Changing a nanobody against a Microcystis aeruginosa protein

The target is the polyketide synthase-like phosphopantetheine-binding domain-containing protein from Microcystis aeruginosa.

Target sequence, possibly one domain of the protein: MESFQLSPNGKVDRKVLPIPDKNPLSLTENYVAPRTAIEEVLAVIWAEILEVERVGIEDDFFLLGGHSLKAIQLISKIRQTLEIEISVRQLFNHSTISQLTQVMIKLVGNEGLLNEIAVTVQEISQLSPEEVQALLSQS

Starting nanobody, numbered sequentially along the chain: EVQLVESGGGLVQAGGSLRLSCVASGIPVRLRSMAWYRQPPGNERDWVATIVISRQLYADSVKGRFTVSRDNAKNTLYLQMNSLEPEDTATYYCWDRRNDIWGQGTLVTVSS

In silico complex, binder last:
């Protein structure tokens, strides 16, 4: 377990030195776990792009180490995975999963439809070995 | 209640083409993982093609000849079958993965 820098009164200092390429549990005190299928899908995409172990829905993309190149990669991955176009400006102005989800609800037209997309993406794990083989050969 | 109804099967000569339709009710075909399977006479059901969001996946035996697509406005899944061979003779079924619901099937017979 990574040791914490303790203050004189014994409180845990949440601003420990980060391990390179590994996100300590959160940059904030308040990890908020994904609650919906779309939030789960976005958390996986965020974590993959940022190369961190997990992402809470209120964690800021740019505070977790996101920069312009990673923002472009995130937007591209969202397009590939969910077929939803997000602009760089939209990401800069709505830089948490919670905020970006609200943008995506508007783009898709309703929250139920967005979560249907997310559930279908999660169901990729249910593809047969033949289907997985076919999917992998397309990339 | 979810229902899938296939149509468009029939008798066709080798080298010909057919388009199969699967009209869905009770679910939107948009954004779903749906598939075509076929059951040749006296054999088990074989996977043919899957559509998942924007990806179209094909069994090796039909790749390049068959195309799966959907029309969201008509809530319909399609299988365009070109360059048909006698080995393509089968009852074709559409399938909704999420509900594990099959249509009744449509027979395709390819004569030599």
């Amino acid at each position: 377990m990574e040791s914490f820098q303790l203050s004189p009164n014994g409180k845990v200092d949440r601003k420990v030195l980060p391990i390179p390429d590994k996100n300590p549990l959160s940059l904030t005190e308040n990890y908020v776990a994904p609650r919906t299928a779309i939030e789960e899908v976005l958390a996986v995409i965020w974590a993959e792009i940022l190369e961190v172990e997990r992402v809470g829905i209120e964690d800021d993309f740019f505070l977790l180490g996101g920069h312009s190149l990673k923002a472009i990669q995130l937007i591209s991955k969202i397009r590939q995975t969910l077929e939803i176009e997000i602009s760089v400006r939209q990401l800069f102005n709505h830089s948490t999963i919670s905020q970006l989800t609200q943008v995506m609800i508007k783009l898709v037209g309703n929250e139920g439809l967005l979560n249907e997309i997310a559930v279908t993406v999660q169901e990729i794990s249910q593809l047969s070995p033949e289907e997985v083989q076919a999917l992998l050969s397309q990339s | 209640e979810v229902q899938l109804v296939e149509s468009g099967g029939g008798l066709v000569q080798a080298g010909g083409s057919l388009r199969l339709s699967c009209v869905a009710s009770g679910i939107p075909v948009r954004l779903r993982s749906m598939a075509w399977y076929r059951q040749p006479p006296g054999n088990e059901r074989d996977w043919v093609a899957t559509i998942v969001i924007s990806r179209q996946l094909y069994a090796d035996s039909v790749k390049g000849r068959f195309t799966v697509s959907r029309d969201n406005a008509k809530n319909t899944l399609y299988l365009q079958m070109n360059s048909l061979e006698p080995e393509d003779t089968a009852t074709y079924y559409c399938w909704d993965r999420r509900n594990d619901i099959w249509g009744q099937g449509t027979l395709v017979t390819v004569s030599s």

All structures and binding outcomes here come from prediction, and none has been measured.

The first mutant has asparagine in place of Arg55, in the binder's CDR2 loop, and is predicted to be neutral. Either side chain rests against target Leu135, so this contact seems to need neither arginine's length nor its charge. Elsewhere, binder Leu31 loses touch with target Leu113. The starting design remains the parent sequence.

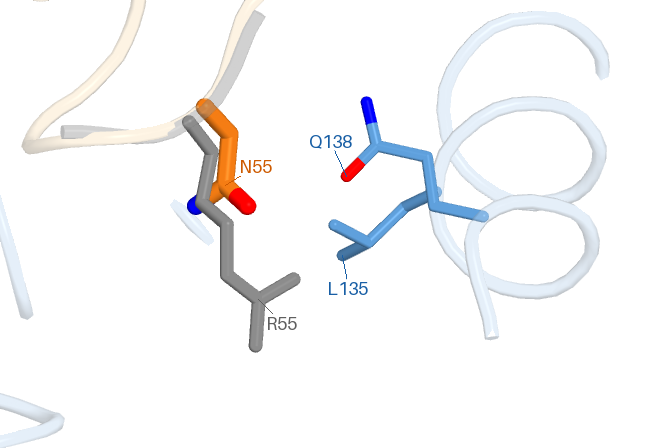
Asparagine in place of Arg55 near target Leu135 and Gln138, with the old side chain gray, the new one orange and target residues blue. Only one of the repeated predictions is pictured each time, with dashes for its possible hydrogen bonds; the text counts only contacts that most of the models share.

Lysine in place of Arg98, in CDR3, is computed to be highly unfavorable. The arginine forms salt bridges with target Glu116 and Glu123, hydrogen-bonds to Thr120 and lies against Val119, while the mutant cannot be placed reliably on the target. Lysine keeps the positive charge, so the likely loss is arginine's broad guanidinium group, which can engage several partners at once.

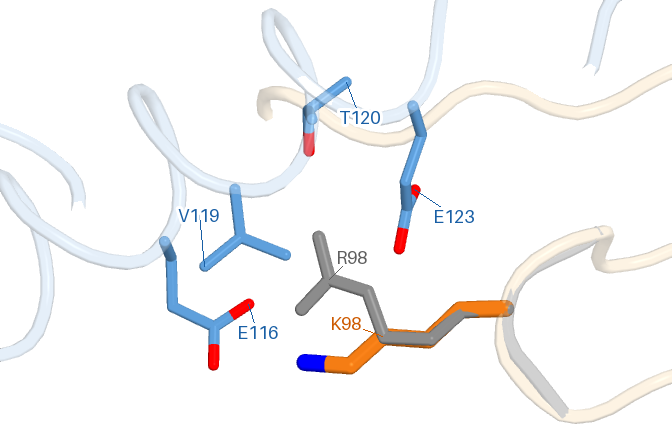
Lysine in place of Arg98, overlaid on the parent's pose, with target Glu116, Val119, Thr120 and Glu123.

Histidine in place of Arg30, in CDR1, is predicted to be beneficial. The arginine only grazes target Leu113, histidine makes no consistent contact, and binder Arg97 loses a hydrogen bond to the backbone of target Gln126. These contacts do not explain the gain. The His30 mutant becomes the parent sequence.

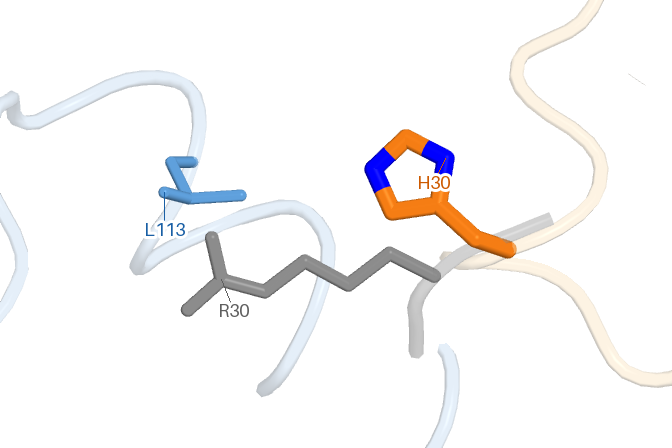
Histidine in place of Arg30, with target Leu113.

The next mutant combines serine in place of Arg32, asparagine in place of Leu57 and tryptophan in place of Arg98, and is predicted to be severely damaging. In the parent, both arginines pair with target Glu116, Arg98 also pairs with Glu123, and Leu57 lies against target Glu131, Ala134 and Leu135. The mutant has no dependable bound structure. Lost charge pairing and lost packing could both contribute, but this mutant cannot separate them.

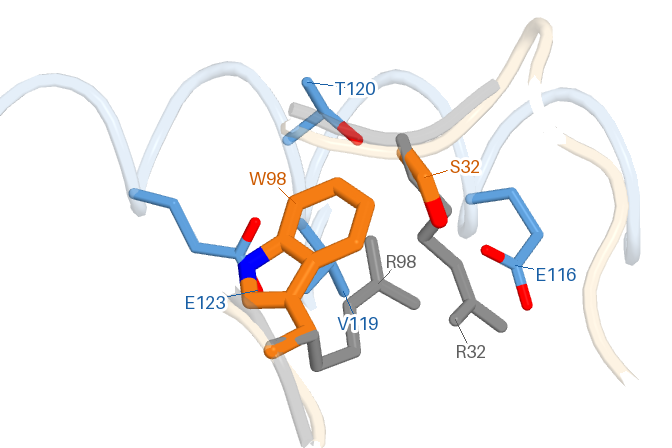
Tryptophan in place of Arg98 and serine in place of Arg32, overlaid on the parent's pose, with target Glu116, Val119, Thr120 and Glu123.

Phenylalanine in place of Val52, in CDR2, is computed to be strongly unfavorable. Valine scarcely reaches target Thr120 and Ile124, whereas the ring settles against Ile124. Binder Tyr58 and Lys63 gain contacts with target Gln138 and Arg97 regains its bond to target Gln126, but Arg98 stops packing against target Glu123. In this sequence, the added bulk may unsettle the surrounding fit. Val52 stays.

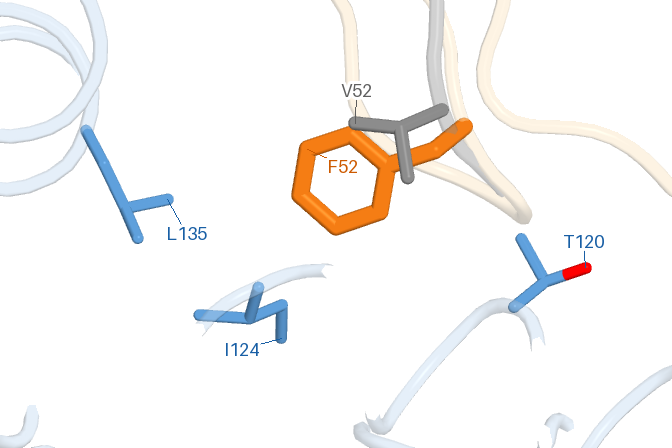
Phenylalanine in place of Val52, with target Thr120, Ile124 and Leu135.

Tyrosine in place of Leu31, in CDR1, is predicted to be tolerated, with no clear gain. Leucine touches target Leu113 and Glu116 and makes a backbone hydrogen bond to Thr120. Tyrosine instead covers target Leu113 and Ile117, a hydrophobic pair suited to an aromatic ring. The trade appears even, and the parent sequence keeps leucine.

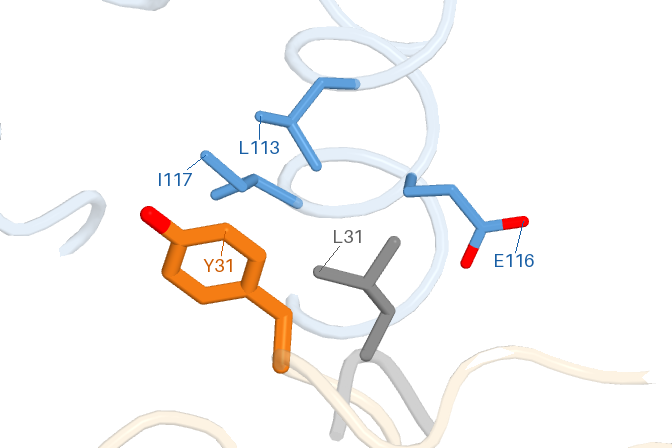
Tyrosine in place of Leu31, with target Leu113, Glu116 and Ile117.

In CDR3, tyrosine in place of Arg97 is predicted to be highly deleterious. Arginine makes a salt bridge with target Glu131, and the mutant yields no trustworthy placement. An uncharged ring cannot supply that pairing, which probably accounts for the loss.

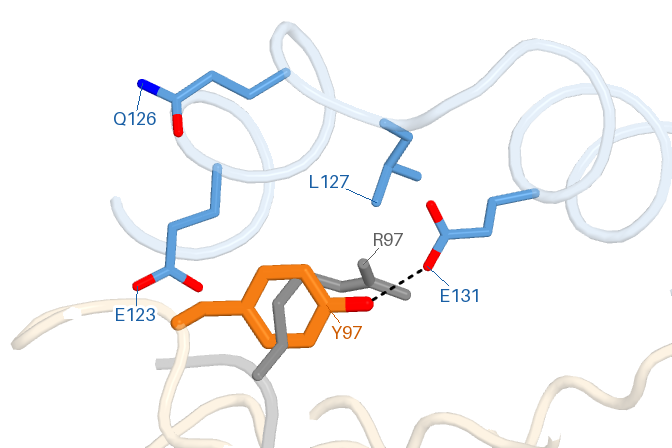
Tyrosine in place of Arg97, with target Glu123, Gln126, Leu127 and Glu131.

Asparagine in place of Leu57, now alone, is computed to be very unfavorable. Leucine sits against target Glu131, Ala134 and Leu135, and with asparagine the model settles on no convincing complex. A polar amide seems a poor match for the nonpolar alanine and leucine on this helix. The change is enough to cause a large predicted loss even with the arginines intact.

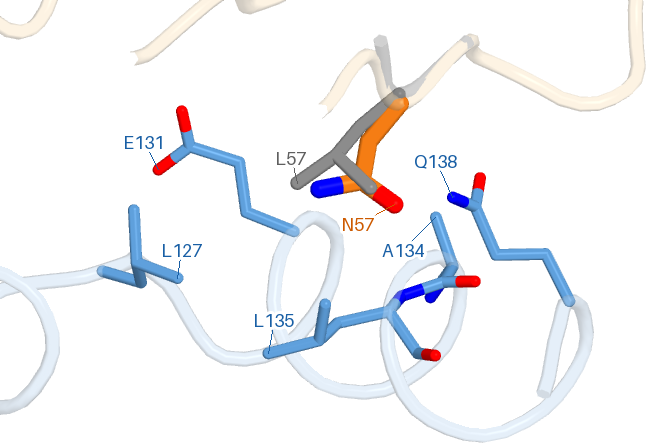
Asparagine in place of Leu57, overlaid on the parent's pose, with target Glu131, Ala134 and Leu135.

Leucine in place of Ile53, in CDR2, is predicted to be advantageous. Isoleucine contacts target Glu83, Thr120 and Val121, while leucine retains only Thr120. Moving the branch point away from the backbone may ease the fit, though the contacts alone do not account for the improvement. Leu53 joins His30 in the parent sequence.

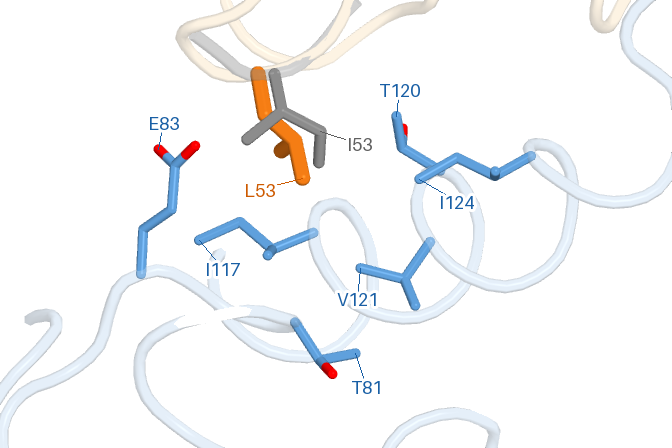
Leucine in place of Ile53, with target Glu83, Ile117, Thr120 and Val121.

Glutamate in place of His30 is predicted to be neutral. Neither residue holds a lasting contact with the target, which may be why the new charge matters little. Binder Arg55 and Arg97 gain hydrogen bonds to the backbones of target Gln80 and Gln126, respectively, without a net benefit. His30 is retained.

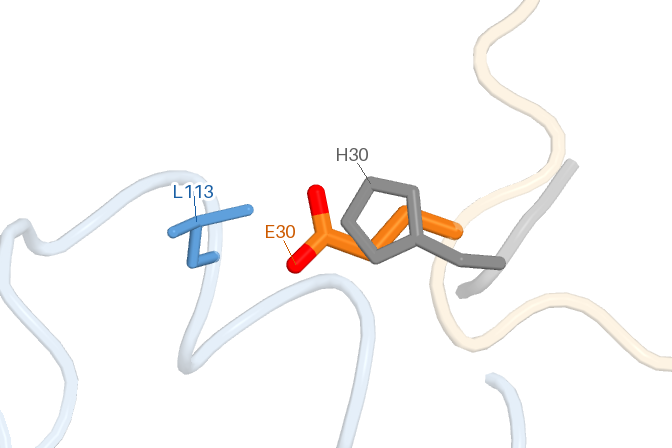
Glutamate in place of His30, with target Leu113.

In CDR1, asparagine in place of Arg32 is predicted to be severely damaging. The salt bridge to target Glu116 disappears, leaving only a glancing contact with Thr120. Asparagine presumably lacks both the reach and the charge that this glutamate calls for.

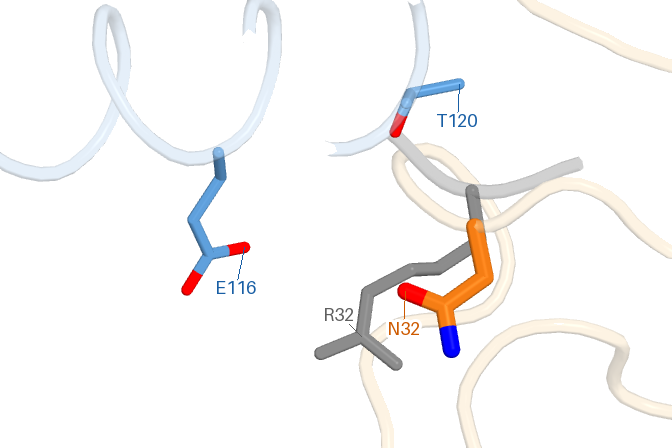
Asparagine in place of Arg32, with target Glu116 and Thr120.

A mutant with aspartate in place of Pro28, tyrosine in place of Leu31 and phenylalanine in place of Val52 is computed to be favorable. Asp28 brushes target Leu113 and Glu116, where proline has no stable contact. Tyr31 again trades leucine's contacts for packing against target Leu113 and Ile117. Phe52 turns valine's faint touch into packing against target Thr120 and Ile124, and also reaches Leu135. Binder Leu53 gains target Ile117, and Arg97 bonds to the backbone of target Gln126.

Tried singly, before Leu53 is present, Tyr31 is predicted to be neutral and Phe52 strongly deleterious. The altered neighbors may let the phenylalanine ring seat differently, but no one change can take the credit. All three enter the parent sequence.

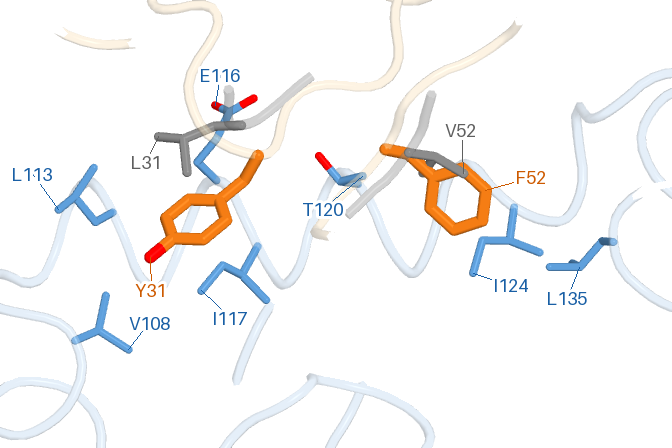
Tyrosine in place of Leu31 and phenylalanine in place of Val52, with target Leu113, Ile117, Thr120, Ile124 and Leu135.

Glycine in place of Leu53 is predicted to be highly deleterious. Leucine now lies against target Glu83, Ile117 and Thr120, while glycine hardly meets Thr120. Hydrogen bonds also vanish from the backbones of binder Ser54 and Gln56 to target Glu83 and Gln138, and from Arg98 to target Thr120. Removing the side chain probably leaves a gap and loosens the loop.

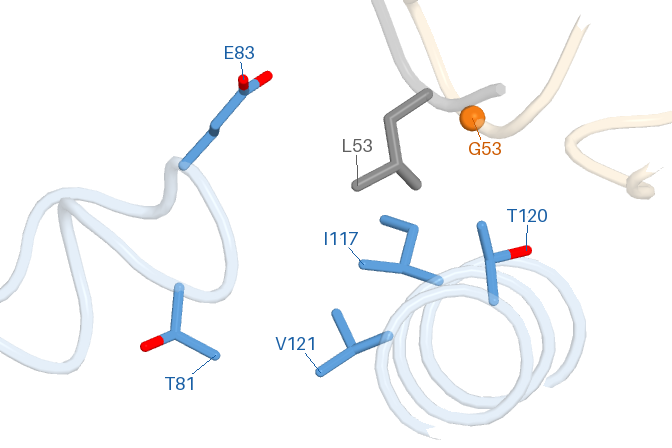
Glycine in place of Leu53, with target Glu83, Ile117 and Thr120.

Lysine in place of Tyr31 is computed to be strongly unfavorable. The ring's packing against target Leu113 and Ile117 is lost, and lysine finds no regular partner. The nanobody shifts, separating its Arg32, Phe52 and Leu53 from target Glu116, Thr120 and Glu83, respectively, although Arg97 gains packing against target Gln126. Since leucine and tyrosine both serve here, the patch appears to need a hydrophobic surface.

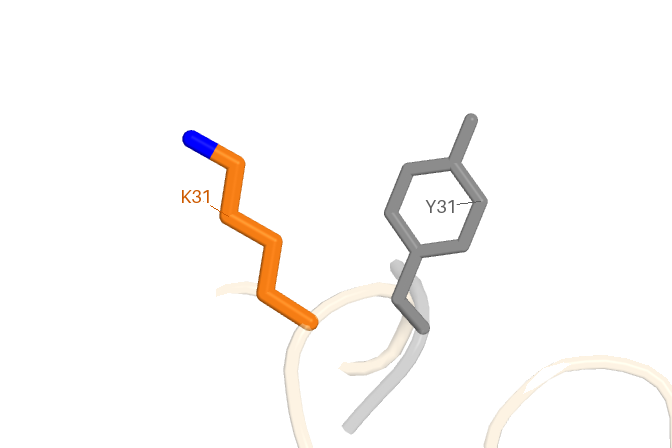
Lysine in place of Tyr31, with the parent overlaid on the mutant's pose.

Histidine in place of Leu57 is predicted to be very damaging. Leucine's fit against target Glu131, Ala134 and Leu135 gives way to a complex too uncertain to interpret. As with asparagine, a polar side chain of a different shape seems unable to stand in for the aliphatic one.

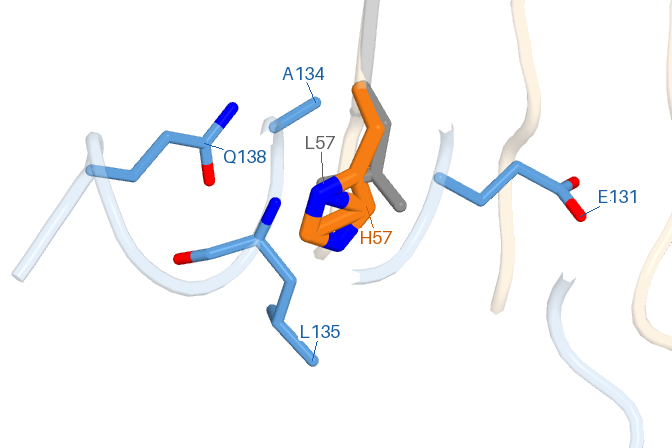
Histidine in place of Leu57, overlaid on the parent's pose, with target Glu131, Ala134 and Leu135.

Together, glycine in place of Phe52, glutamate in place of Ser54 and glycine in place of Arg98 are predicted to be severely deleterious. No reliable bound arrangement emerges. The changes remove the ring that meets target Ile124 and the arginine that bridges Glu116 and Glu123, and they put a negative charge where serine hydrogen-bonds to target Glu83. Any of these could contribute, and the parent sequence stands.

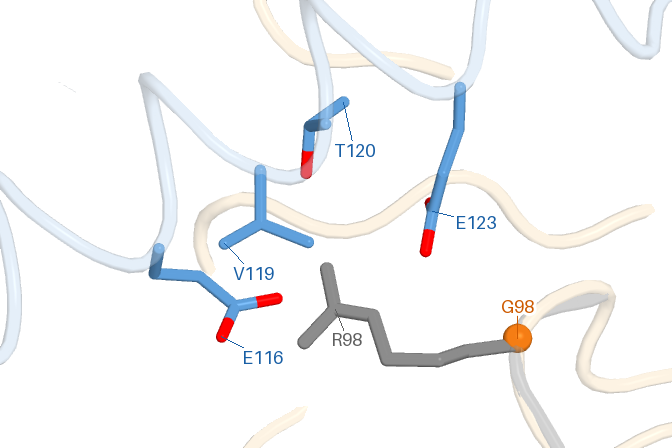
Glycine in place of Arg98, overlaid on the parent's pose, with target Glu116, Val119, Thr120 and Glu123.

The best design carries Asp28, His30, Tyr31, Phe52 and Leu53, and is computed to be far more favorable than the starting nanobody.

Its sequence is: EVQLVESGGGLVQAGGSLRLSCVASGIDVHYRSMAWYRQPPGNERDWVATIFLSRQLYADSVKGRFTVSRDNAKNTLYLQMNSLEPEDTATYYCWDRRNDIWGQGTLVTVSS

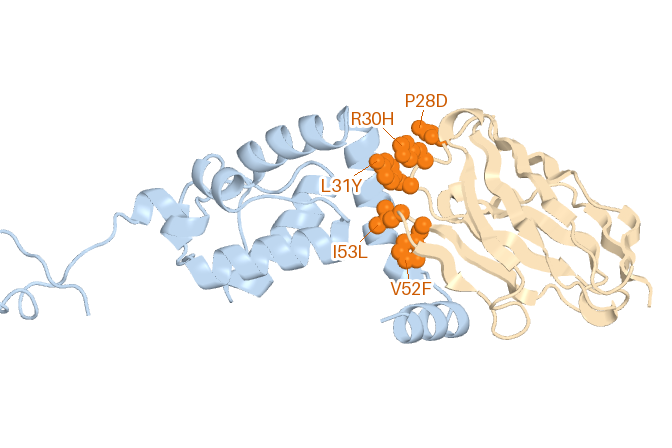
The whole final complex, with the target pale blue, the binder pale orange and the side chains that differ from the start as orange spheres.

The predictions favor a binder that meets the glutamates on this target's helices with arginines: Arg32 for Glu116, Arg97 for Glu131, and Arg98 for both Glu116 and Glu123. At position 98, even lysine falls far short.

They also favor hydrophobic packing alongside those charges. That means leucine or tyrosine at binder position 31 against target Leu113, leucine at 53 against Thr120, and leucine at 57 against Ala134 and Leu135. Phenylalanine at 52 spans target Thr120, Ile124 and Leu135, but is supported only in the company of Asp28, Tyr31 and Leu53. Binder Trp47, Thr50, Ser54 and Gln56 also contact the target in the final model, though none is tested alone. Positions 30 and 55 appear more permissive, with histidine and glutamate comparable at 30 and asparagine tolerated at 55 in the starting design.

The changes the predictions disfavor are replacing Arg32, Arg97 or Arg98, putting lysine at 31 or a polar residue at 57, stripping the side chain from 53, and adding bulk at 52 without regard to its neighbors.